Scientist: The target is an iron-sulfur cluster assembly accessory protein from Nitrospirota: MDATTTYPVVLTGNAIKEVKRIMSDNKIAGGGLRIGVTGGGCAGFTYTLNFDNEVRSDDQTYEVEGIKVIIDMKSALYLHGTTVDYTSGLTGGGFRFINPQAKGSCGCGSSFTA

The starting antibody Fv is: VH: QVQLVQSGAEVKKPGSSVKVSCKASGYIFPFYVMHWVRQAPGQGLEWIGYIYPGMGKAEYNQKFKDKATITADESTNTAYMELSSLRSEDTAVYYCAREDYVLDYWGQGTLVTVSS VL: DIQMTQSPSTLSASVGDRVTITCSASSSVRFLHWYQQKPGKAPKLLIYTASNLASGVPARFSGSGSGTEFTLTISSLQPDDFATYYCHQDDGLSFTFGQGTKVEVK

Co-folded model of the target and the binder:
């Protein structure tokens, strides 16, 4: 696997466990975790997570505890230094993004202002 | 194979509303952002907004904030866009499109005609 | 919002011609894509991130540019290439398409 000298996104142990659970439950073999952002919102950017087999020529890829992480060139710019965590509880489970570049977020934590 | 199948054409009177559906198959629906884009007759493409079904998050082009409401139903893998207070200027083909960095799969389009 | 202006709006060409379409942005754009649309069909991705060909796109298509100026080139026009072409920027808080360039038979 080809890793860059920079790792824009860090996964916590809780996030890793949940990613592995989702992949197992959905029988996703050989795929990777694509972490990204999309624009066009009231808070500016929305974080995205999906499971993708395709790596494009301008993607960054690296491995975290058996998980192939894929980040496109645009997303790497906005996500650098971000920690992805997972929280479970009575309010429902969810991935949480701790992004030092974010200047604000909506109440759900799924979007941010850069 | 990824497929987006939209509801059929609609003819509406000014002042009414319409709800367009986009049924997705061939991928895990909640994990991908779904966009809505319109194209008025003889005109270019105009972005309306999107929904991220897994997070229940909809975002809008400011121009359409008071016109469009975008929702999704994960149990049927279907995205919806409702247009309110229709005017003749809203006559267009409305597309749904999946985002995976780019808009990689598009529905066939739904023509909404608004005339008196 | 970043405004995307395509030139020309309409282009008449013959099979075998070299076709060049430009897209100008009102401010700097880092992530620009090109889409092809045939009458009655949804758009189809052609080029992503200015210069990368999408899967299955013939090598006669190429893209270049950065900042505010981007170019789509068809090196030798084929009958299947008569269509409308759109640039699309995805570099910030909005998603903006150019107004389109229709390539039609001379």
């Amino acid at each position: 696997m080809d890793a860059t000298t920079t790792y824009p996104v860090v996964l916590t142990g809780n996030a890793i466990k949940e990613v592995k659970r989702i992949m197992s439950d959905n029988k996703i073999a050989g795929g990777g975790l694509r972490i990204g952002v999309t624009g066009g919102g009231c808070a500016g950017f929305t974080y995205t997570l999906n499971f993708d087999n395709e790596v494009r020529s301008d993607d960054q890829t690296y491995e975290v505890e058996g998980i192939k992480v894929i980040i496109d060139m645009k997303s790497a710019l906005y996500l650098h230094g971000t920690t992805v965590d997972y929280t479970s509880g009575l309010t429902g489970g969810g991935f949480r993004f701790i992004n030092p570049q974010a200047k604000g977020s909506c109440g759900c934590g799924s979007s941010f202002t850069a | 194979q990824v497929q987006l199948v939209q509801s059929g054409a609609e003819v509406k009177k000014p002042g009414s509303s319409v709800k367009v559906s986009c049924k997705a198959s061939g991928y895990i629906f909640p994990f991908y952002v779904m966009h809505w884009v319109r194209q008025a007759p003889g005109q270019g493409l105009e972005w309306i907004g999107y929904i991220y079904p897994g997070m229940g998050k909809a975002e809008y082009n400011q121009k359409f904030k008071d016109k469009a409401t975008i929702t999704a139903d994960e149990s049927t893998n279907t995205a919806y866009m409702e247009l309110s207070s229709l005017r003749s200027e809203d006559t267009a083909v409305y597309y749904c499109a999946r985002e995976d960095y780019v808009l990689d799969y598009w529905g066939q389009g739904t023509l909404v005609t608004v005339s008196s | 919002d970043i405004q995307m202006t395509q030139s020309p709006s309409t282009l008449s060409a013959s099979v075998g011609d070299r076709v060049t379409i430009t897209c100008s942005a009102s401010s700097s754009v880092r992530f620009l894509h090109w889409y092809q649309q045939k009458p009655g069909k949804a758009p189809k991705l052609l080029i992503y991130t200015a210069s990368n060909l999408a899967s299955g796109v013939p090598a006669r298509f190429s893209g270049s540019g950065s900042g505010t100026e981007f170019t789509l080139t068809i090196s030798s026009l084929q009958p299947d290439d008569f269509a409308t072409y759109y640039c699309h920027q995805d570099d910030g808080l909005s998603f903006t398409f150019g107004q389109g360039t229709k390539v039609e038979v001379k």

How does it sit?

Colleague: Every structure and outcome here is a model's prediction, untested by experiment. H: and L: mark the antibody's heavy and light chains, each numbered sequentially; unprefixed residues are the target's. The heavy chain lays aromatic side chains along the Thr46 to Phe51 strand. The light chain covers the Gly39 loop and the helix around Lys74.

Scientist: L:Phe31 rests against Met73 and Lys74, and L:Phe95 against Gly39 and Gly40. Is the L:F31K, L:F95T mutant predicted to bind better?

Colleague: No, predicted far worse, with no reliable pose. Losing aromatic packing on both helix and loop may be responsible.

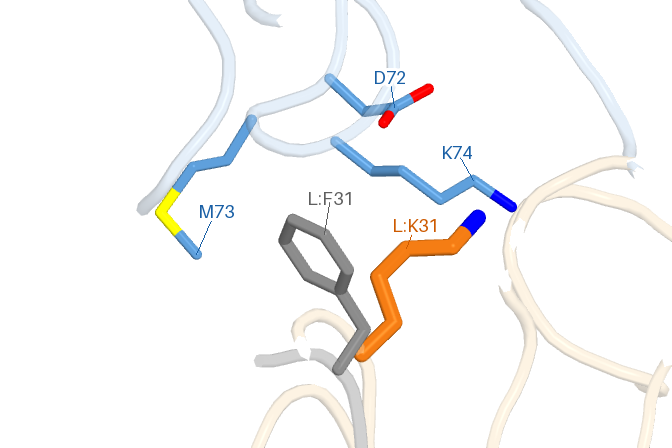
L:F31K overlaid on the earlier pose near Met73 and Lys74, with the old side chain gray, the new orange and target residues blue. Here and below, any dashes link polar atoms that lie close in one sampled model; the text goes by what most predictions agree on, which may be fewer bonds.

Scientist: H:Glu59 touches Gly41, and L:Asp90 forms a salt bridge with Lys74. Do H:E59F and L:D90E make a better binder?

Colleague: No, a worse one is predicted. Its placement is uncertain, so contacts can't show whether the ring or the longer acid is responsible.

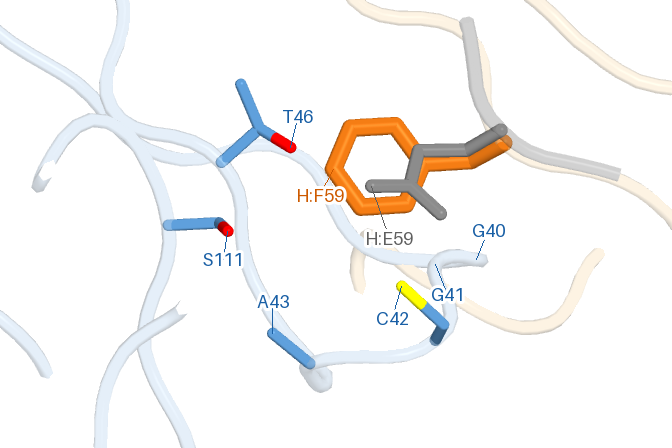
H:E59F overlaid on the earlier pose near Gly40, Gly41 and Cys42.

Scientist: Framework residue L:Tyr48 lies against Arg56, and L:Phe95 against the glycine loop. Do L:Y48D and L:F95S hurt binding?

Colleague: Yes, predicted binding suffers badly, and no clear pose emerges. Small polar side chains probably can't replace the rings' broad surfaces.

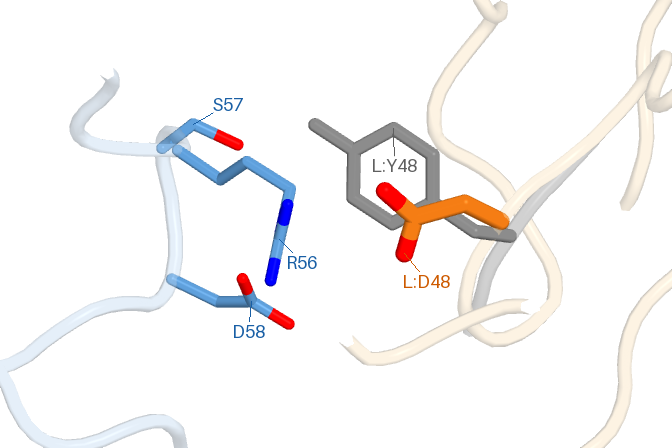
L:Y48D overlaid on the earlier pose near Arg56, Ser57 and Asp58.

Scientist: L:Arg30 touches Leu77, while L:Asp90 pairs with Lys74. Where does the L:R30F, L:D90S mutant stand against the current lead?

Colleague: Behind it in predicted binding, so the starting design stays. Without a dependable pose, the cause is unclear.

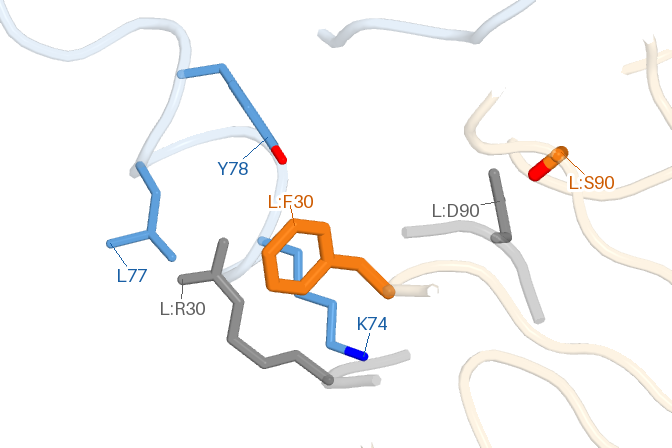
L:R30F and L:D90S beside Lys74, Leu77 and Tyr78.

Scientist: L:Asn52 hydrogen-bonds to Ser57, and L:Phe95 covers Gly39 and Gly40. Is the L:N52S, L:F95R mutant predicted to bind better?

Colleague: No, predicted comparable, and it isn't kept. The serine only grazes Ser57. The arginine lies against Gly39 and hydrogen-bonds to its backbone and to Thr38, while H:Tyr50 loses its Gly39 bond. Gains and losses may cancel.

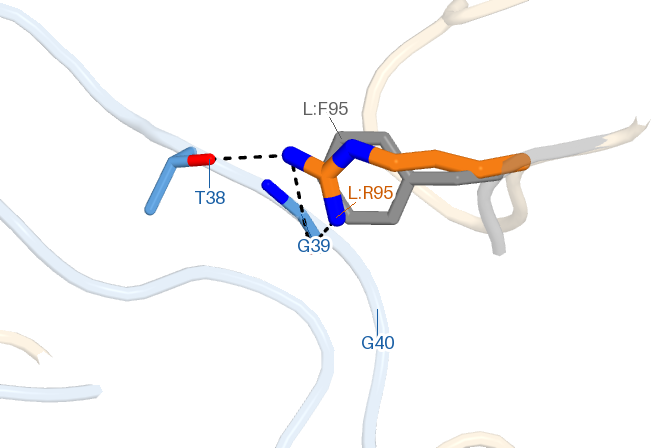
L:F95R beside Thr38, Gly39 and Gly40.

Scientist: H:Tyr52 touches Thr48 and bonds to Leu49's backbone; H:Tyr101 rests on Asp72. Do H:Y52R and H:Y101D make a better binder?

Colleague: No, a far worse one is predicted, with no settled pose. Both rings are gone, and Asp72 may repel the new aspartate.

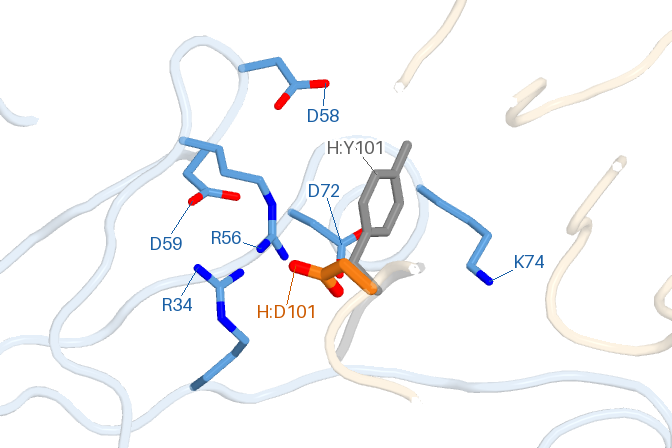
H:Y101D overlaid on the earlier pose near Arg34, Asp72 and Lys74.

Scientist: H:Ile28 contacts the target's Asn26 and Ile28, and H:Glu99 hydrogen-bonds to Thr38. Do H:I28T and H:E99Q hurt binding?

Colleague: Yes, severely in the prediction, leaving the pose unresolved. Threonine offers less hydrophobic surface, and neutral glutamine may hold Thr38 less firmly.

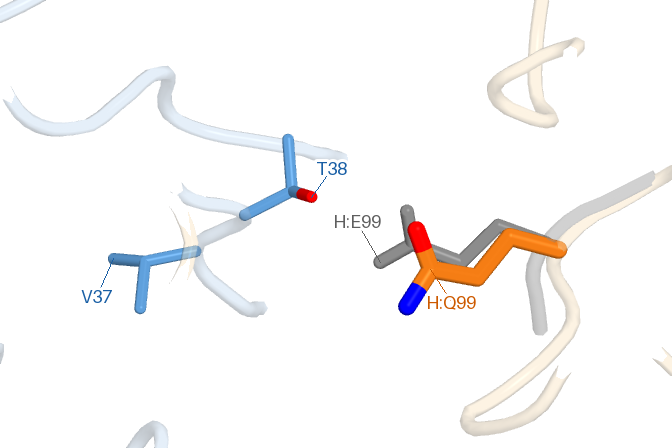
H:E99Q overlaid on the earlier pose near Val37 and Thr38.

Scientist: H:Tyr32, in CDR-H1, touches Asn50 and bonds to Phe51's backbone. Where does H:Y32F stand against the current lead?

Colleague: Ahead in predicted binding, and it becomes the current lead. Phenylalanine gives up that bond but nestles against Asn50, Phe51 and Asn53. H:Phe31 loses its packing against Asn50, while H:Asp100 gains hydrogen bonds to Asn50 and Asn53 and escapes Asp52's like charge. Removing the hydroxyl seemingly lets the neighbouring loops settle better.

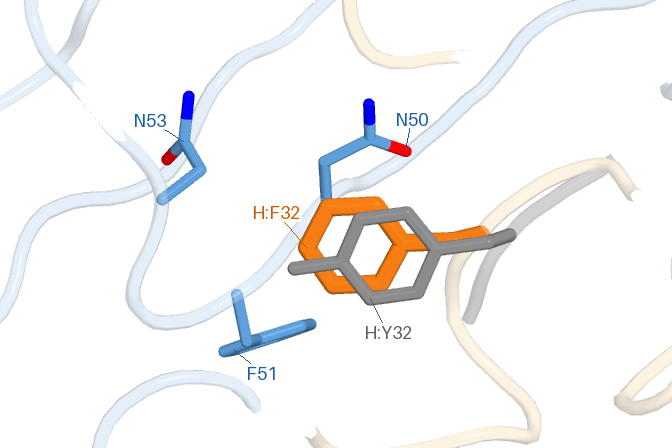
H:Y32F beside Asn50, Phe51 and Asn53.

Scientist: L:Phe31 now touches Met73, Lys74 and Leu77. L:Leu93 contacts Gly44 and bonds backbone to backbone with Gly40. Is the L:F31N, L:L93I mutant predicted to bind better?

Colleague: No, predicted far worse, and it can't be placed reliably. Asparagine probably covers the helix poorly, and isoleucine's branching could disturb the backbone bond.

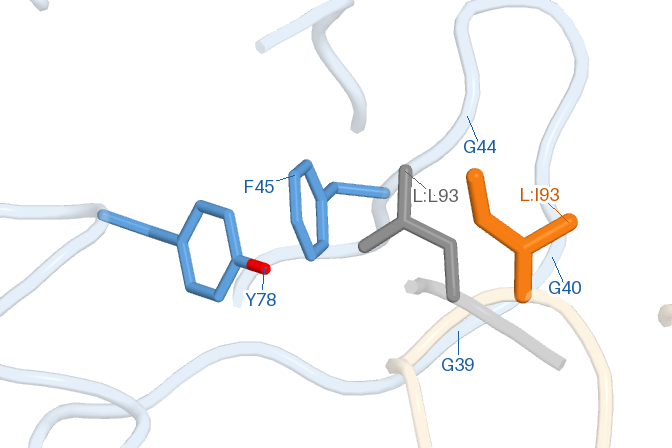
L:L93I overlaid on the earlier pose near Gly40, Gly44 and Phe45.

Scientist: H:Ile28 meets the target's Asn26 and Ile28, and L:Asp90 has its Lys74 salt bridge. Do H:I28L and L:D90N make a better binder?

Colleague: Yes, they're predicted to, and both join the current lead. Leucine keeps the same partners, while L:Asn90 bonds to Lys74 through its own backbone. The salt bridge appears dispensable, but the contacts don't explain the gain or single out either swap.

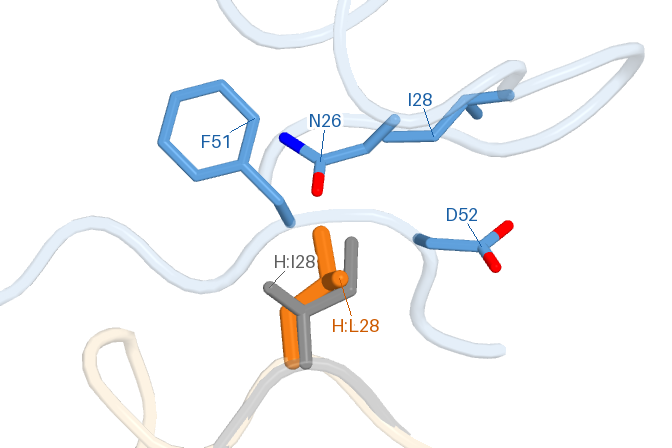
H:I28L beside the target's Asn26, Ile28 and Phe51.

Scientist: H:Tyr101 lies against Asp72 and Lys74, and L:Asn90 bonds to that lysine. Do H:Y101H and L:N90T hurt binding?

Colleague: Yes, predicted binding falls sharply, without a trustworthy pose. Histidine may fill less space, or threonine may distort CDR-L3.

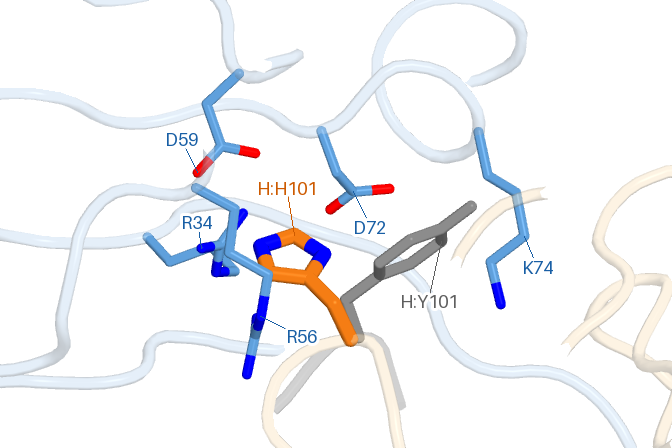
H:Y101H overlaid on the earlier pose near Asp72 and Lys74.

Scientist: H:Glu99 bonds to Thr38, and L:Asn90 to Lys74. Where does the H:E99D, L:N90Y mutant stand?

Colleague: Far behind the current lead in predicted binding, its placement uncertain. Aspartate may fall short of Thr38, and tyrosine may crowd the interface.

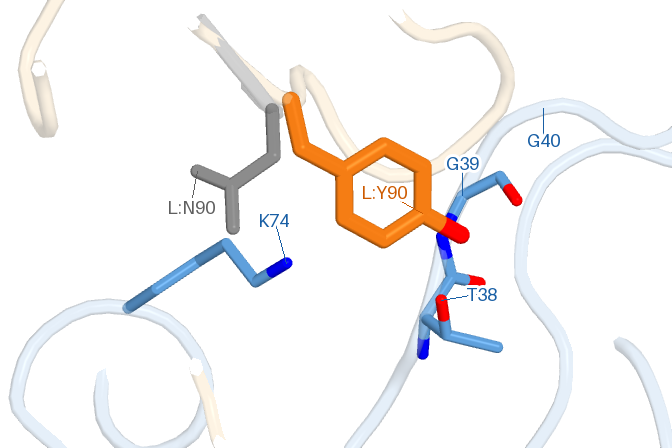
L:N90Y overlaid on the earlier pose near Thr38, Gly39 and Lys74.

Scientist: L:Phe31 covers Met73, Lys74 and Leu77. Is L:F31E alone predicted to bind better?

Colleague: No, predicted far worse, with no convincing pose. This single swap suggests the helix needs hydrophobic cover more than a charge partner for Lys74, which fits the lysine and asparagine mutants too.

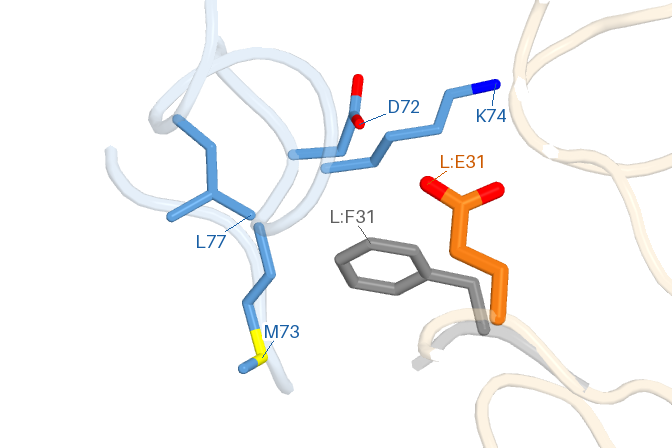
L:F31E overlaid on the earlier pose near Met73, Lys74 and Leu77.

Scientist: H:Asp104 forms a salt bridge with Arg56, and L:Asn52 now only brushes Ser57 and Asp58. Do H:D104Y and L:N52K make a better binder?

Colleague: Yes, by prediction, and both enter the current lead. The lysine settles against Asp58, plausibly helped by opposite charge, while the tyrosine scarcely reaches Arg56. However, H:Asp100 loses its Arg34 salt bridge and nears negative Glu54, and L:Thr49 loses its Asp58 bond, so contacts explain this only partly.

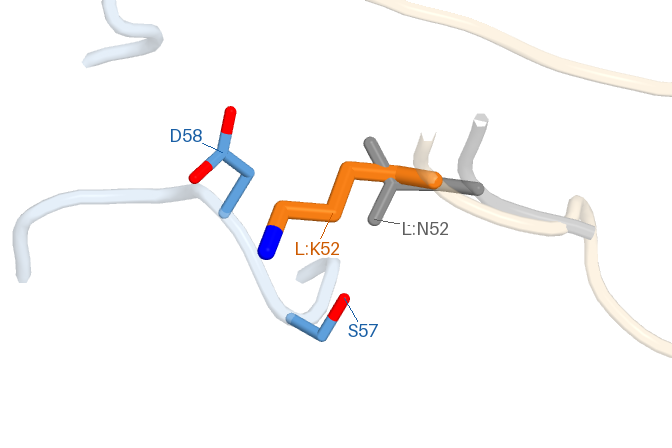
L:N52K beside Ser57 and Asp58.

Scientist: H:Phe32 contacts Asn50, Phe51 and Asn53, while L:Gly92 skims Gly39, Phe45 and Tyr78. Do H:F32Y and L:G92L hurt binding?

Colleague: Yes, a large loss is predicted. Leucine presses against Phe45 and Tyr78, and tyrosine regains the Phe51 bond, but H:Asp100 leaves Asn53 and nears Asp52 again, despite recovering Arg34. Undoing the earlier gain probably contributes; losing glycine's flexibility might too.

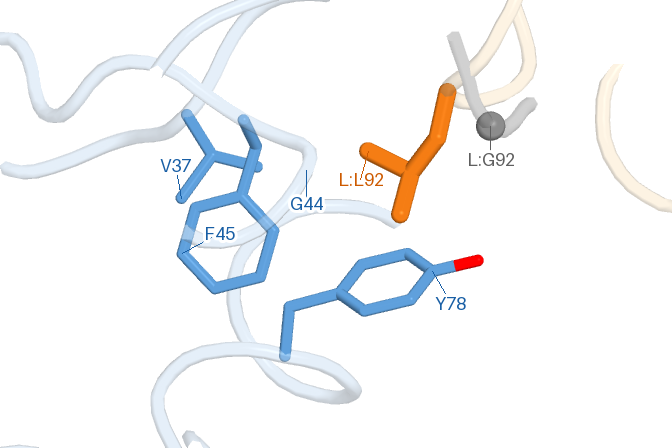
L:G92L beside Phe45 and Tyr78.

Scientist: Which design comes out best?

Colleague: The one carrying H:I28L, H:Y32F, H:D104Y, L:N52K and L:D90N, predicted to bind far better than the start: VH: QVQLVQSGAEVKKPGSSVKVSCKASGYLFPFFVMHWVRQAPGQGLEWIGYIYPGMGKAEYNQKFKDKATITADESTNTAYMELSSLRSEDTAVYYCAREDYVLYYWGQGTLVTVSS VL: DIQMTQSPSTLSASVGDRVTITCSASSSVRFLHWYQQKPGKAPKLLIYTASKLASGVPARFSGSGSGTEFTLTISSLQPDDFATYYCHQNDGLSFTFGQGTKVEVK

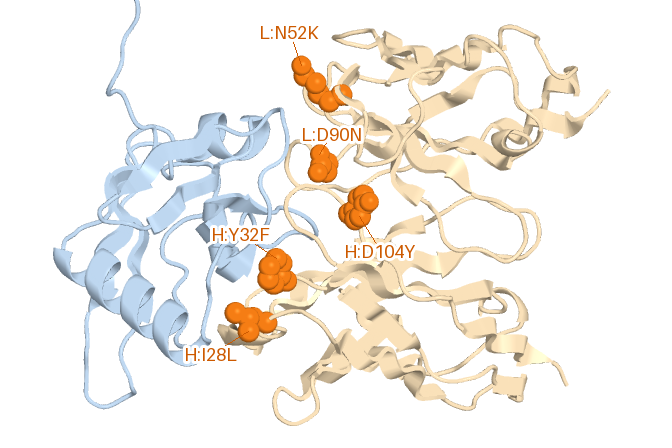
The final complex, with the target pale blue, the binder pale orange and changed side chains as orange spheres.

Scientist: What does this target want from a binder?

Colleague: The predictions most clearly favor phenylalanine at two positions: H:32, against Asn50, Phe51 and Asn53, and L:31, on the Lys74 helix. H:Phe31, H:Tyr50 and H:Tyr52 line the target's strand in the best design.

Paired swaps give weaker support to hydrophobic H:Leu28, a long acid at H:99 for Thr38, neutral L:Asn90 by Lys74, and positive L:Lys52 by Asp58 together with H:Tyr104. They also favor keeping the rings of H:Tyr101 and L:Tyr48. L:Leu93 and L:Phe95 cover the glycine loop, though arginine appears tolerated at L:95.

Avoid charge at L:31 and a hydroxyl at H:32, and be wary of trading interface rings for small polar side chains or adding bulk at L:92. A hydrogen bond or salt bridge isn't automatically worth keeping, since designs that give one up can be predicted to bind better.